# Fitting a helical minibinder to a bacterial kinase

An exposed aromatic ring offers a binder a greasy surface to cover, but the charged side chains and backbone groups around it need water or a polar partner. This site on a bacterial phosphatidylinositol kinase posed both problems, across a surface made of helices, strands and loops. All statements about binding here come from computed structures and predicted outcomes, not measurements.

The target sequence, which may be a single domain of the kinase: MRNKKNKADVYLRDHKAGLLERTGTGYCFTYYRDYLSLPDAQPVSLTLPLTQTPYKSGQLFPFFFGLLPEGWFLDITCRTLKTDPKNSFDILVASGGDCVGAVTVFPAKEDECI

The starting minibinder, 89 residues long: QALLSDGESERALRLVRQFFELFEMAFEDFRNDPSSIDPELMKRFATYMAQQIKLKAERANPKVKRKLKELRKKVLERLAFVEEVIAAQ

The two are predicted to dock like this:
């Protein structure tokens, strides 16, 4: 179905670190409790220290914004998705995050997905 | 480079499959209408995809390496199609 994804799993290396959500008021990032229980857990970003409470923002968090495609890859991604380059979350989820770095972003299971 | 663990190998495969899905959408648009996407841009995407899969396959465990090589073969077939379109211009 054509439903947009509003939830994404964020991995640091091979560990599922947290959930990034697009909400009606912006964005929410929450570390998974299983991740926080790891003895050597690292934050996905120095700007998002480990915590049990959700982070909330009206804009996509700067760390995730920095993972977006640029240049030719942004161009073909937007053309393929038939979407405005400003639709940062959709682009991030489709591109999967940092192909060179340790952080990747995957679509998460959506409740009531059609 | 150091070899990927099993977990890292599975994550690399999942990422490549996600990229391949985006690539396939772009390629299908191009195949149905070659004027819909600049052929050189499509070639650049296919070339990038093939390179990224190769790099990940070199470090992956044997199970994932085989799956990545199969995906790379599909990308190379699509690249050949794109190159034929370019040559006809």
């Amino acid at each position: 179905m054509r439903n947009k994804k509003n939830k994404a799993d964020v991995y640091l290396r091979d560990h599922k670190a947290g959930l990034l959500e697009r909400t009606g008021t912006g964005y929410c990032f929450t570390y998974y409790r299983d991740y926080l229980s790891l003895p050597d857990a690292q934050p996905v970003s120095l700007t998002l220290p480990l915590t049990q409470t959700p982070y909330k923002s009206g804009q996509l968090f700067p760390f995730f914004f920095g993972l977006l495609p640029e240049g030719w890859f942004l161009d073909i991604t937007c053309r393929t998705l038939k979407t405005d380059p400003k639709n940062s979350f959709d682009i991030l989820v489709a591109s999967g995050g940092d192909c060179v770095g340790a952080v990747t972003v995957f679509p998460a299971k959506e409740d009531e997905c059609i | 480079q150091a070899l990927l663990s099993d977990g890292e190998s599975e994550r690399a495969l999942r990422l490549v499959r996600q990229f391949f899905e985006l690539f396939e959408m772009a390629f299908e648009d191009f195949r149905n209408d070659p004027s819909s996407i600049d052929p050189e841009l499509m070639k650049r995407f296919a070339t990038y995809m093939a390179q990224q899969i190769k790099l990940k396959a070199e470090r992956a465990n044997p199970k994932v390496k085989r799956k990545l090589k199969e995906l790379r073969k599909k990308v190379l077939e699509r690249l050949a199609f794109v190159e034929e379109v370019i040559a006809a211009q």

The binder's first helix ran from the target's strand residues Y11, T104 and F106 to a helical patch around target T80 and L81. Its second helix lay against target W72, F73 and I76. In each round, a script made a few swaps in the best design so far.

## The strands and the helical patch

Round 1 swapped E to A at position 8 and Q to F at position 18, and predicted binding weakened. Binder Q18 had hydrogen-bonded to the backbone of target V93 and V105. Phenylalanine rested against target F106 and P107 but could not make those bonds, while the short alanine kept little of the glutamate's contact with target D14. Either loss could have mattered.

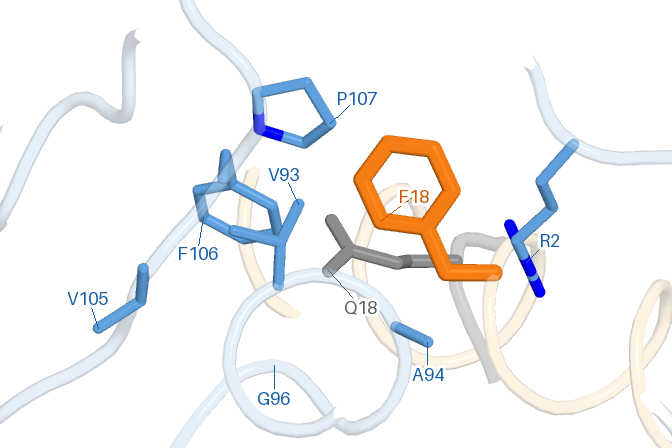
Q to F at binder position 18, with the old side chain gray, the new one orange, and target residues including V93, V105 and F106 blue. These views use one predicted model apiece and draw its polar contacts as dashes; the text counts only contacts that most of the models share.

The round 2 variant, D to V at position 29 and L to F at position 41, was a far weaker binder in the prediction. Binder D29 had formed a salt bridge with target K82, and L41 had nestled against target W72 and I76. The variant could not be placed reliably, so a lost charge pair and an oversized ring are only possible explanations.

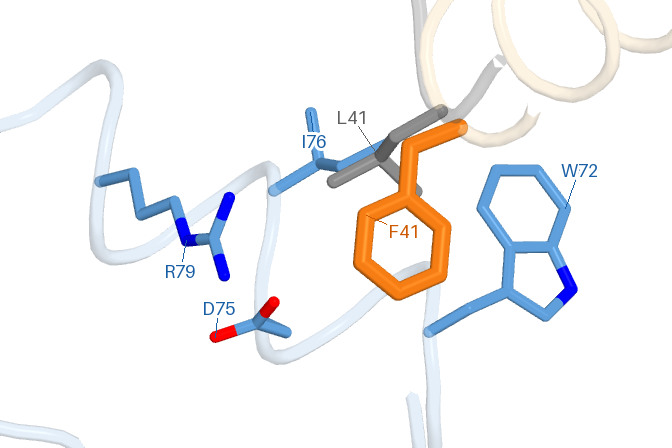
L to F at binder position 41, beside target W72, D75, I76 and R79.

With A to Q at position 26 and Y to M at position 48, the round 3 binder was predicted to fall far short of the starting design. The small binder A26 had sat against target I76 and T80, and binder Y48 against target W72. No trustworthy pose emerged. Glutamine may have needed too much room, or methionine may have been a poor substitute for a flat ring.

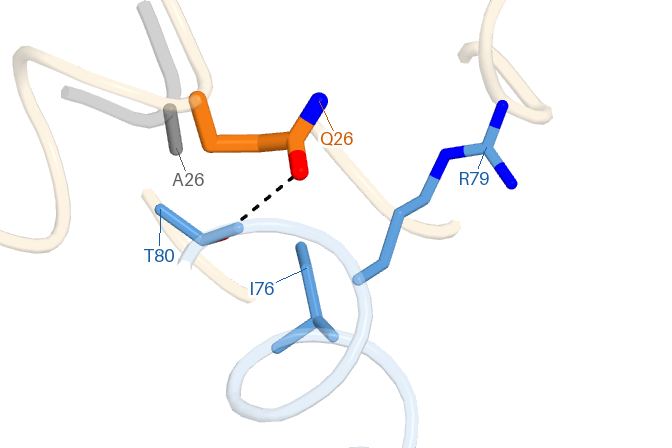
A to Q at binder position 26, near target I76, R79 and T80.

Round 4 introduced L to E at position 22 and Y to L at position 48, and modelled binding dropped sharply. Binder L22 had fitted among target F73, T77, T80 and L81, a largely nonpolar setting where burying a carboxylate should be costly. The other swap removed a ring from beside target W72, however, and the new complex was too uncertain to separate the effects.

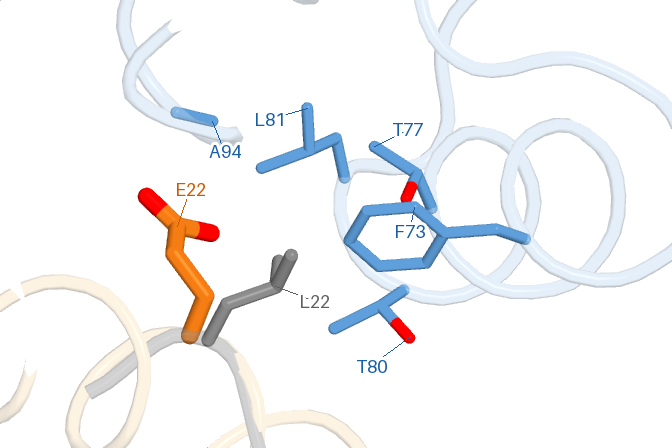
L to E at binder position 22, overlaid on the earlier design's pose among target F73, T77, T80 and L81.

The round 5 variant, L to Y at position 22 and S to E at position 36, was also predicted to bind far more weakly. Binder S36, in a loop, had only grazed target R79. Tyrosine may have been too bulky for the leucine's niche, though there was no dependable pose to confirm it.

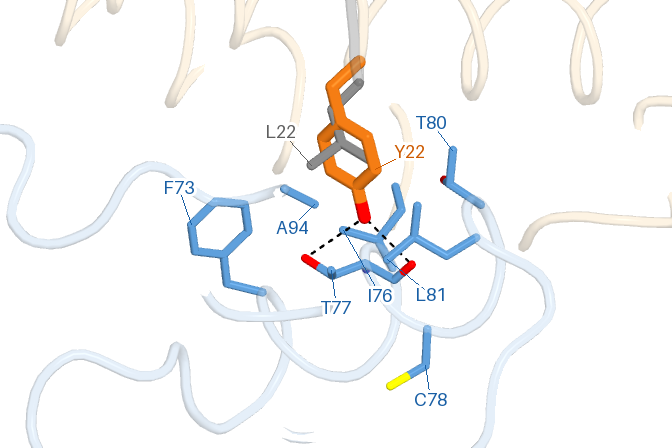
L to Y at binder position 22, with target F73, T77, T80 and L81.

## Polar contacts and their nonpolar neighbours

With Q to N at position 18, I to V at position 37 and R to E at position 44, round 6 was computed to perform far below the starting design. Asparagine, a carbon shorter than glutamine, lost the backbone hydrogen bonds to target V93 and V105, and binder L22 lost touch with target F73. There were gains too: binder V37 met target R79, and binder E44 hydrogen-bonded to target W72. These apparently did not compensate.

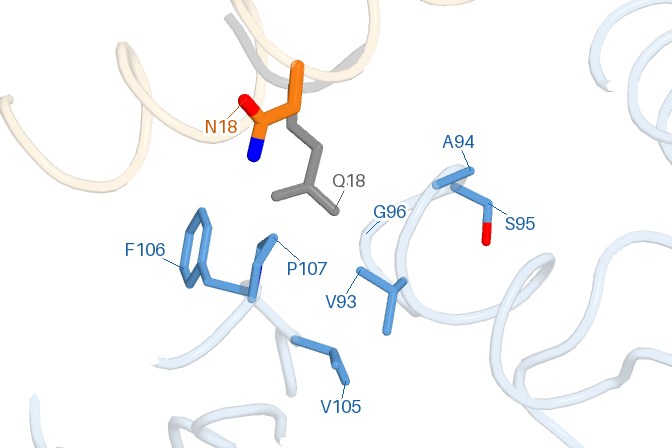
Q to N at binder position 18, near target V93, A94, V105 and F106.

Round 7 swapped G to I at position 7, R to D at position 11 and M to Y at position 25, and predicted binding fell steeply. Binder R11 had stretched along target Y11, R13 and F106, hydrogen-bonding to target T104 and the R13 backbone. The short, acidic aspartate held no lasting contact, nor did the new isoleucine. Binder Y25 only skimmed target T80, so the first helix seemed to lose its grip in separate places.

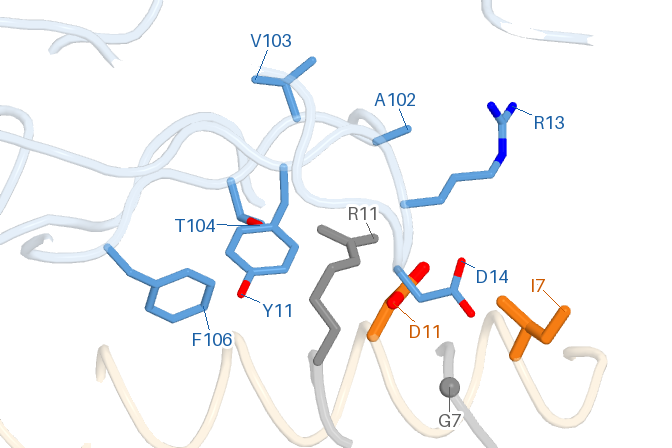
R to D at binder position 11 and G to I at position 7, with target Y11, R13, D14, T104 and F106.

The round 8 variant, L to A at position 22 and Y to D at position 48, was a much weaker predicted binder. Its placement was unresolved, but both swaps removed nonpolar surface. Alanine would leave much of the space by target L81 empty, and aspartate offers little to a ring like target W72.

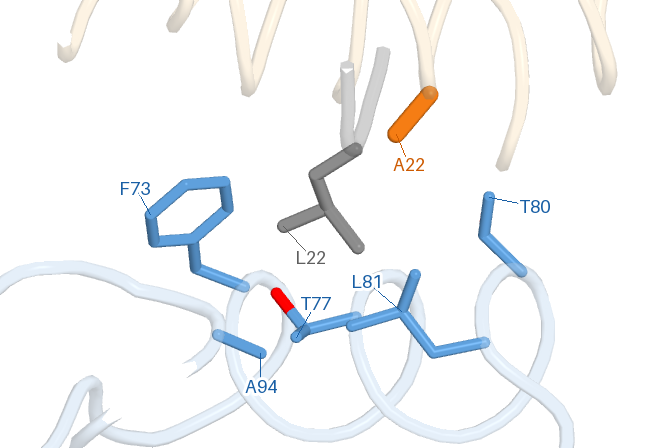
L to A at binder position 22, among target F73, T77, T80, L81 and A94.

With L to F at position 22 and R to K at position 44, round 9 trailed the starting design by a wide predicted margin. Lysine kept the contact with target W72. Phenylalanine still met target T77, T80 and L81 but not F73, while binder Q18 lost its backbone hydrogen bonds and binder L15 left target T104. The larger ring may have nudged the first helix out of position.

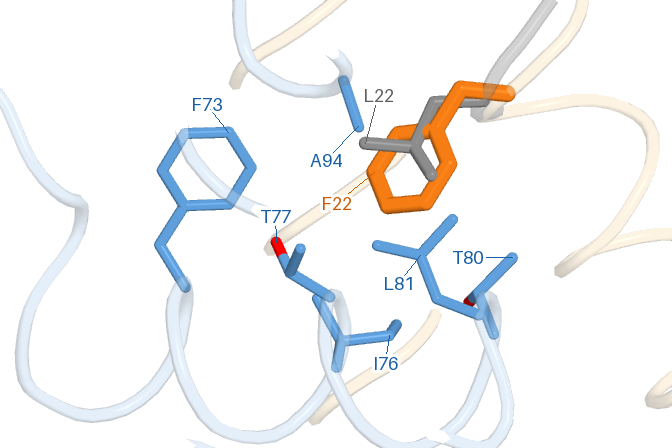
L to F at binder position 22, beside target F73, T77, T80 and L81.

## The edges of the interface

Round 10 introduced E to P at position 8 and R to M at position 14, and predicted binding stayed about the same. Proline preserved the contact with target D14. Methionine lay against target F106, as arginine had, and also reached target Y11, suggesting that this contact did not need a positive charge. Neither swap was kept.

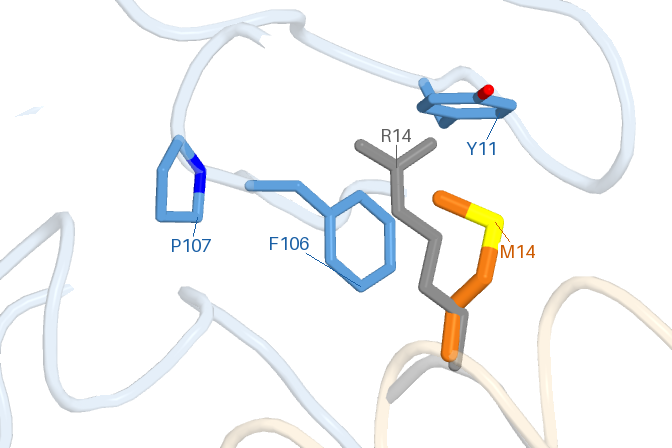
R to M at binder position 14, with target Y11, F106 and P107.

The round 11 variant, L to Y at position 4, A to V at position 12 and D to E at position 29, was a stronger predicted binder and became the best design so far. The longer glutamate retained the salt bridge to target K82. Binder positions 4 and 12 had no consistent target contact before or after, and binder A26 lost its contact with target I76. The contacts did not explain the gain.

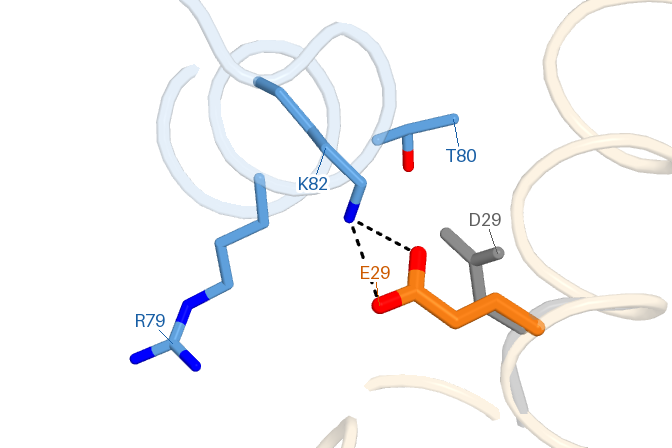
D to E at binder position 29, near target R79, T80 and K82.

## Around the target's aromatic rings

With M to N at position 25 and F to I at position 45, round 12 was predicted to do far worse than the round 11 design. Binder M25 had covered target T80, and binder F45 had lain against target W72, F73 and I76. No convincing complex formed in the model. A polar amide at one site or a missing ring at the other could have undermined the packing.

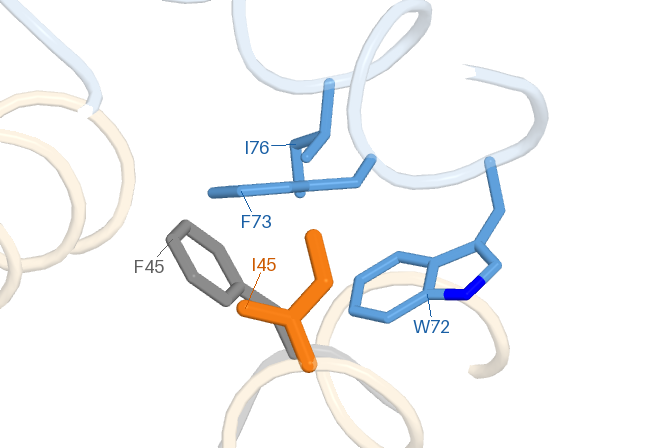
F to I at binder position 45, overlaid on the earlier design's pose beside target W72, F73 and I76.

Round 13 swapped R to H at position 14 and E to L at position 21, and computed binding weakened. Histidine still touched target F106, as binder Q18 now did too, and position 21 stayed clear of the target. Nothing in these contacts accounted for the decline.

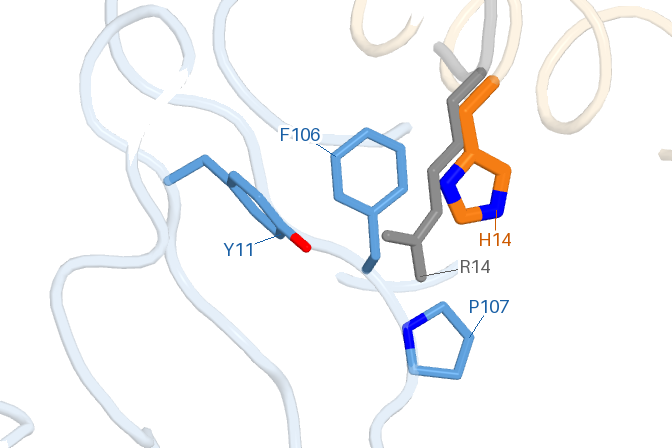
R to H at binder position 14, with target Y11, F106 and P107.

The round 14 variant, F to I at position 19 and F to Y at position 45, was predicted to bind more strongly than the best design so far. The smaller binder I19 kept target S95 but gave up F73 and C99. Tyrosine preserved the ring's contacts with target W72, F73 and I76 while adding a hydroxyl.

Binder L22 lost target T77, but target R79 gained a salt bridge with binder E29, a hydrogen bond with the binder's S36 backbone and contact with binder I37. The binder may have settled differently against the target helix, though neither swap could be credited alone. Both were carried forward.

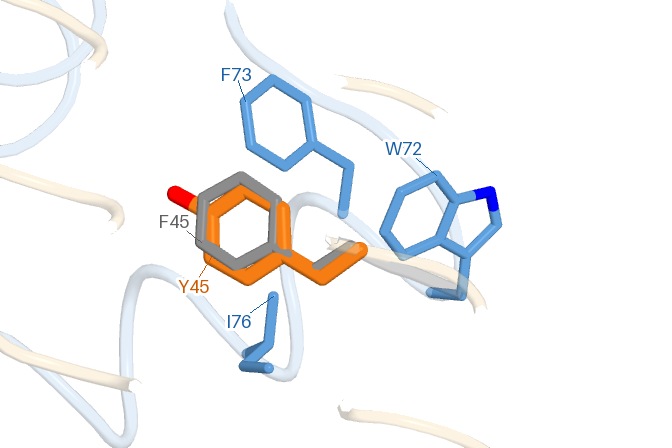
F to Y at binder position 45, against target W72, F73 and I76.

With R to I at position 11 and M to I at position 25, round 15 outperformed the round 14 design in the prediction and replaced it. Binder I11 gave up arginine's hydrogen bonds and fitted against target Y11, T104 and F106, whose rings and methyl group plausibly suit a branched hydrocarbon. Binder I25 stayed on target T80, and binder E8 regained target D14. The pair came out ahead even though binder Q18 lost its bond to target V105 and binder E29 its salt bridge to target K82.

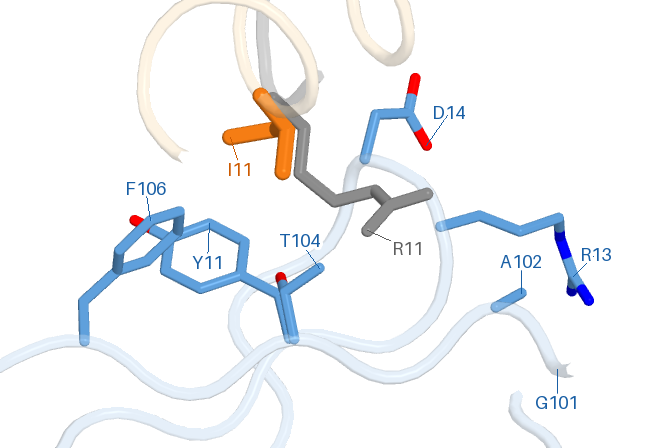
R to I at binder position 11, among target Y11, R13, T104 and F106.

## Along the first helix and across to the second

Round 16 introduced E to F at position 8, L to Y at position 15 and L to W at position 41, and predicted binding weakened greatly. Binder F8 added contact with target A102, binder Y15 added target C99 and T104, and the polar bonds lost in round 15 returned. Binder W41, however, lay against the acidic target D75 instead of W72 and I76. Leaving that nonpolar patch may have outweighed the gains, although the other new rings could also have introduced strain.

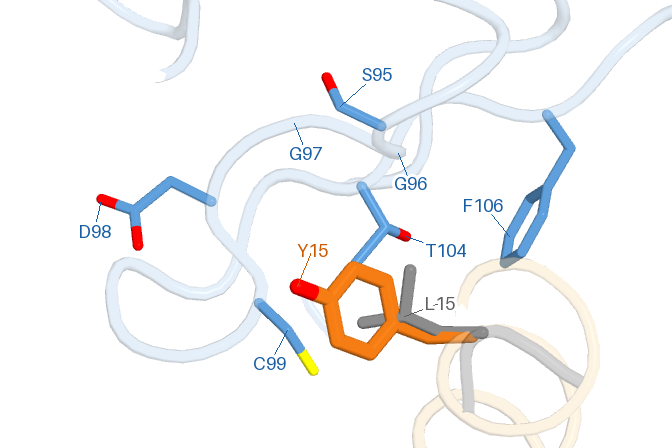
L to Y at binder position 15, near target G96, C99, T104 and F106.

The round 17 variant, G to Y at position 7, R to I at position 14 and L to D at position 22, was a far weaker predicted binder than the best design so far. Binder R14 had rested on target F106, and L22 on target T80, L81 and A94. A charge in the leucine's place was a likely liability, but the variant had no reliable pose to inspect.

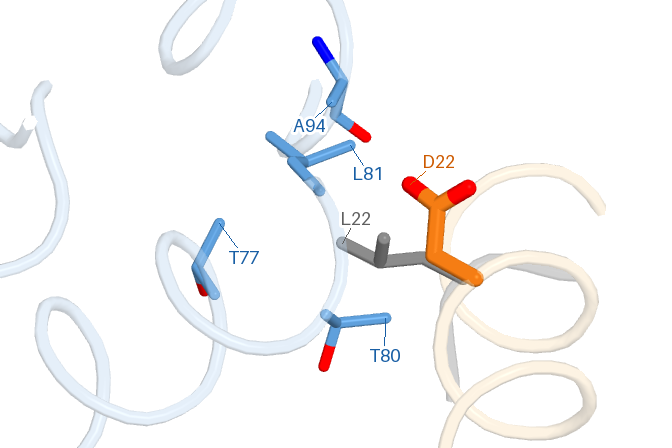
L to D at binder position 22, overlaid on the earlier design's pose among target T77, T80, L81 and A94.

With I to V at position 19, L to N at position 22 and E to W at position 29, round 18 fell far below the best design so far in predicted binding. Its placement was again uncertain. Valine offered less surface to target S95, asparagine brought polarity toward target L81, and tryptophan removed an acid near target R79 and K82. Any of these could have contributed.

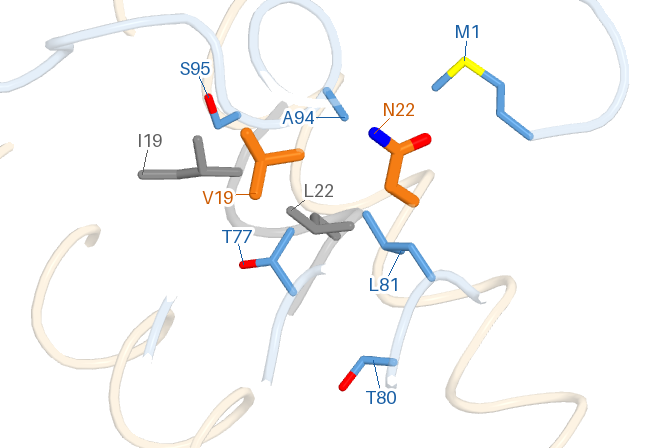
L to N at binder position 22 and I to V at position 19, with target T80, L81, A94 and S95.

## The whole interface

The best design overall came from round 15, with a confidently modelled interface and far better predicted binding than the start. Its new residues were Y4, V12 and E29 from round 11, I19 and Y45 from round 14, and I11 and I25 from round 15.

Its sequence: QALYSDGESEIVLRLVRQIFELFEIAFEEFRNDPSSIDPELMKRYATYMAQQIKLKAERANPKVKRKLKELRKKVLERLAFVEEVIAAQ

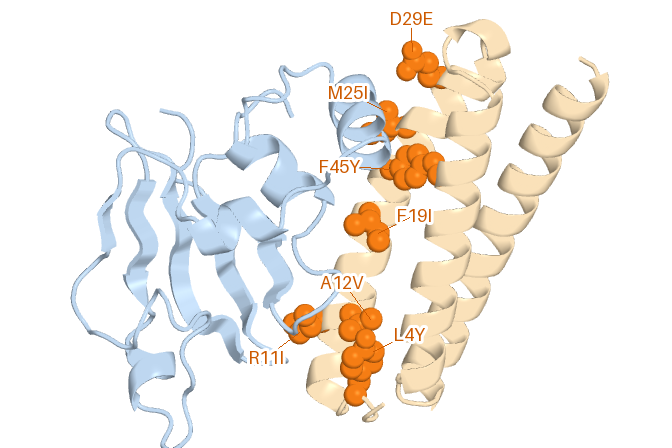
The final complex, with the target pale blue, the binder pale orange and the side chains that differ from the start as orange spheres.

Because swaps always came in groups, the lessons for single positions are inferences. Along the binder's first helix, the predictions favored medium-sized aliphatic side chains: I11 and L15 by target F106, I19 on target S95, and L22 and I25 on target T80, with a small A26 alongside. They also favored keeping binder Q18, long enough to hydrogen-bond to the target backbone. Around target W72, they favored leucine at binder position 41 and aromatic rings at 45 and 48. An acid at position 29 suited the target's basic edge, although its salt bridges did not persist.

The predictions argued most consistently against replacing binder L22, since every variant with a charged, polar, smaller or aromatic residue there fared far worse. They also disfavored designs with a bulky ring at binder position 41, or with no ring at 45 or 48. Overall, they favored a closely fitted nonpolar face with a well-placed polar anchor over added bulk or extra contacts alone.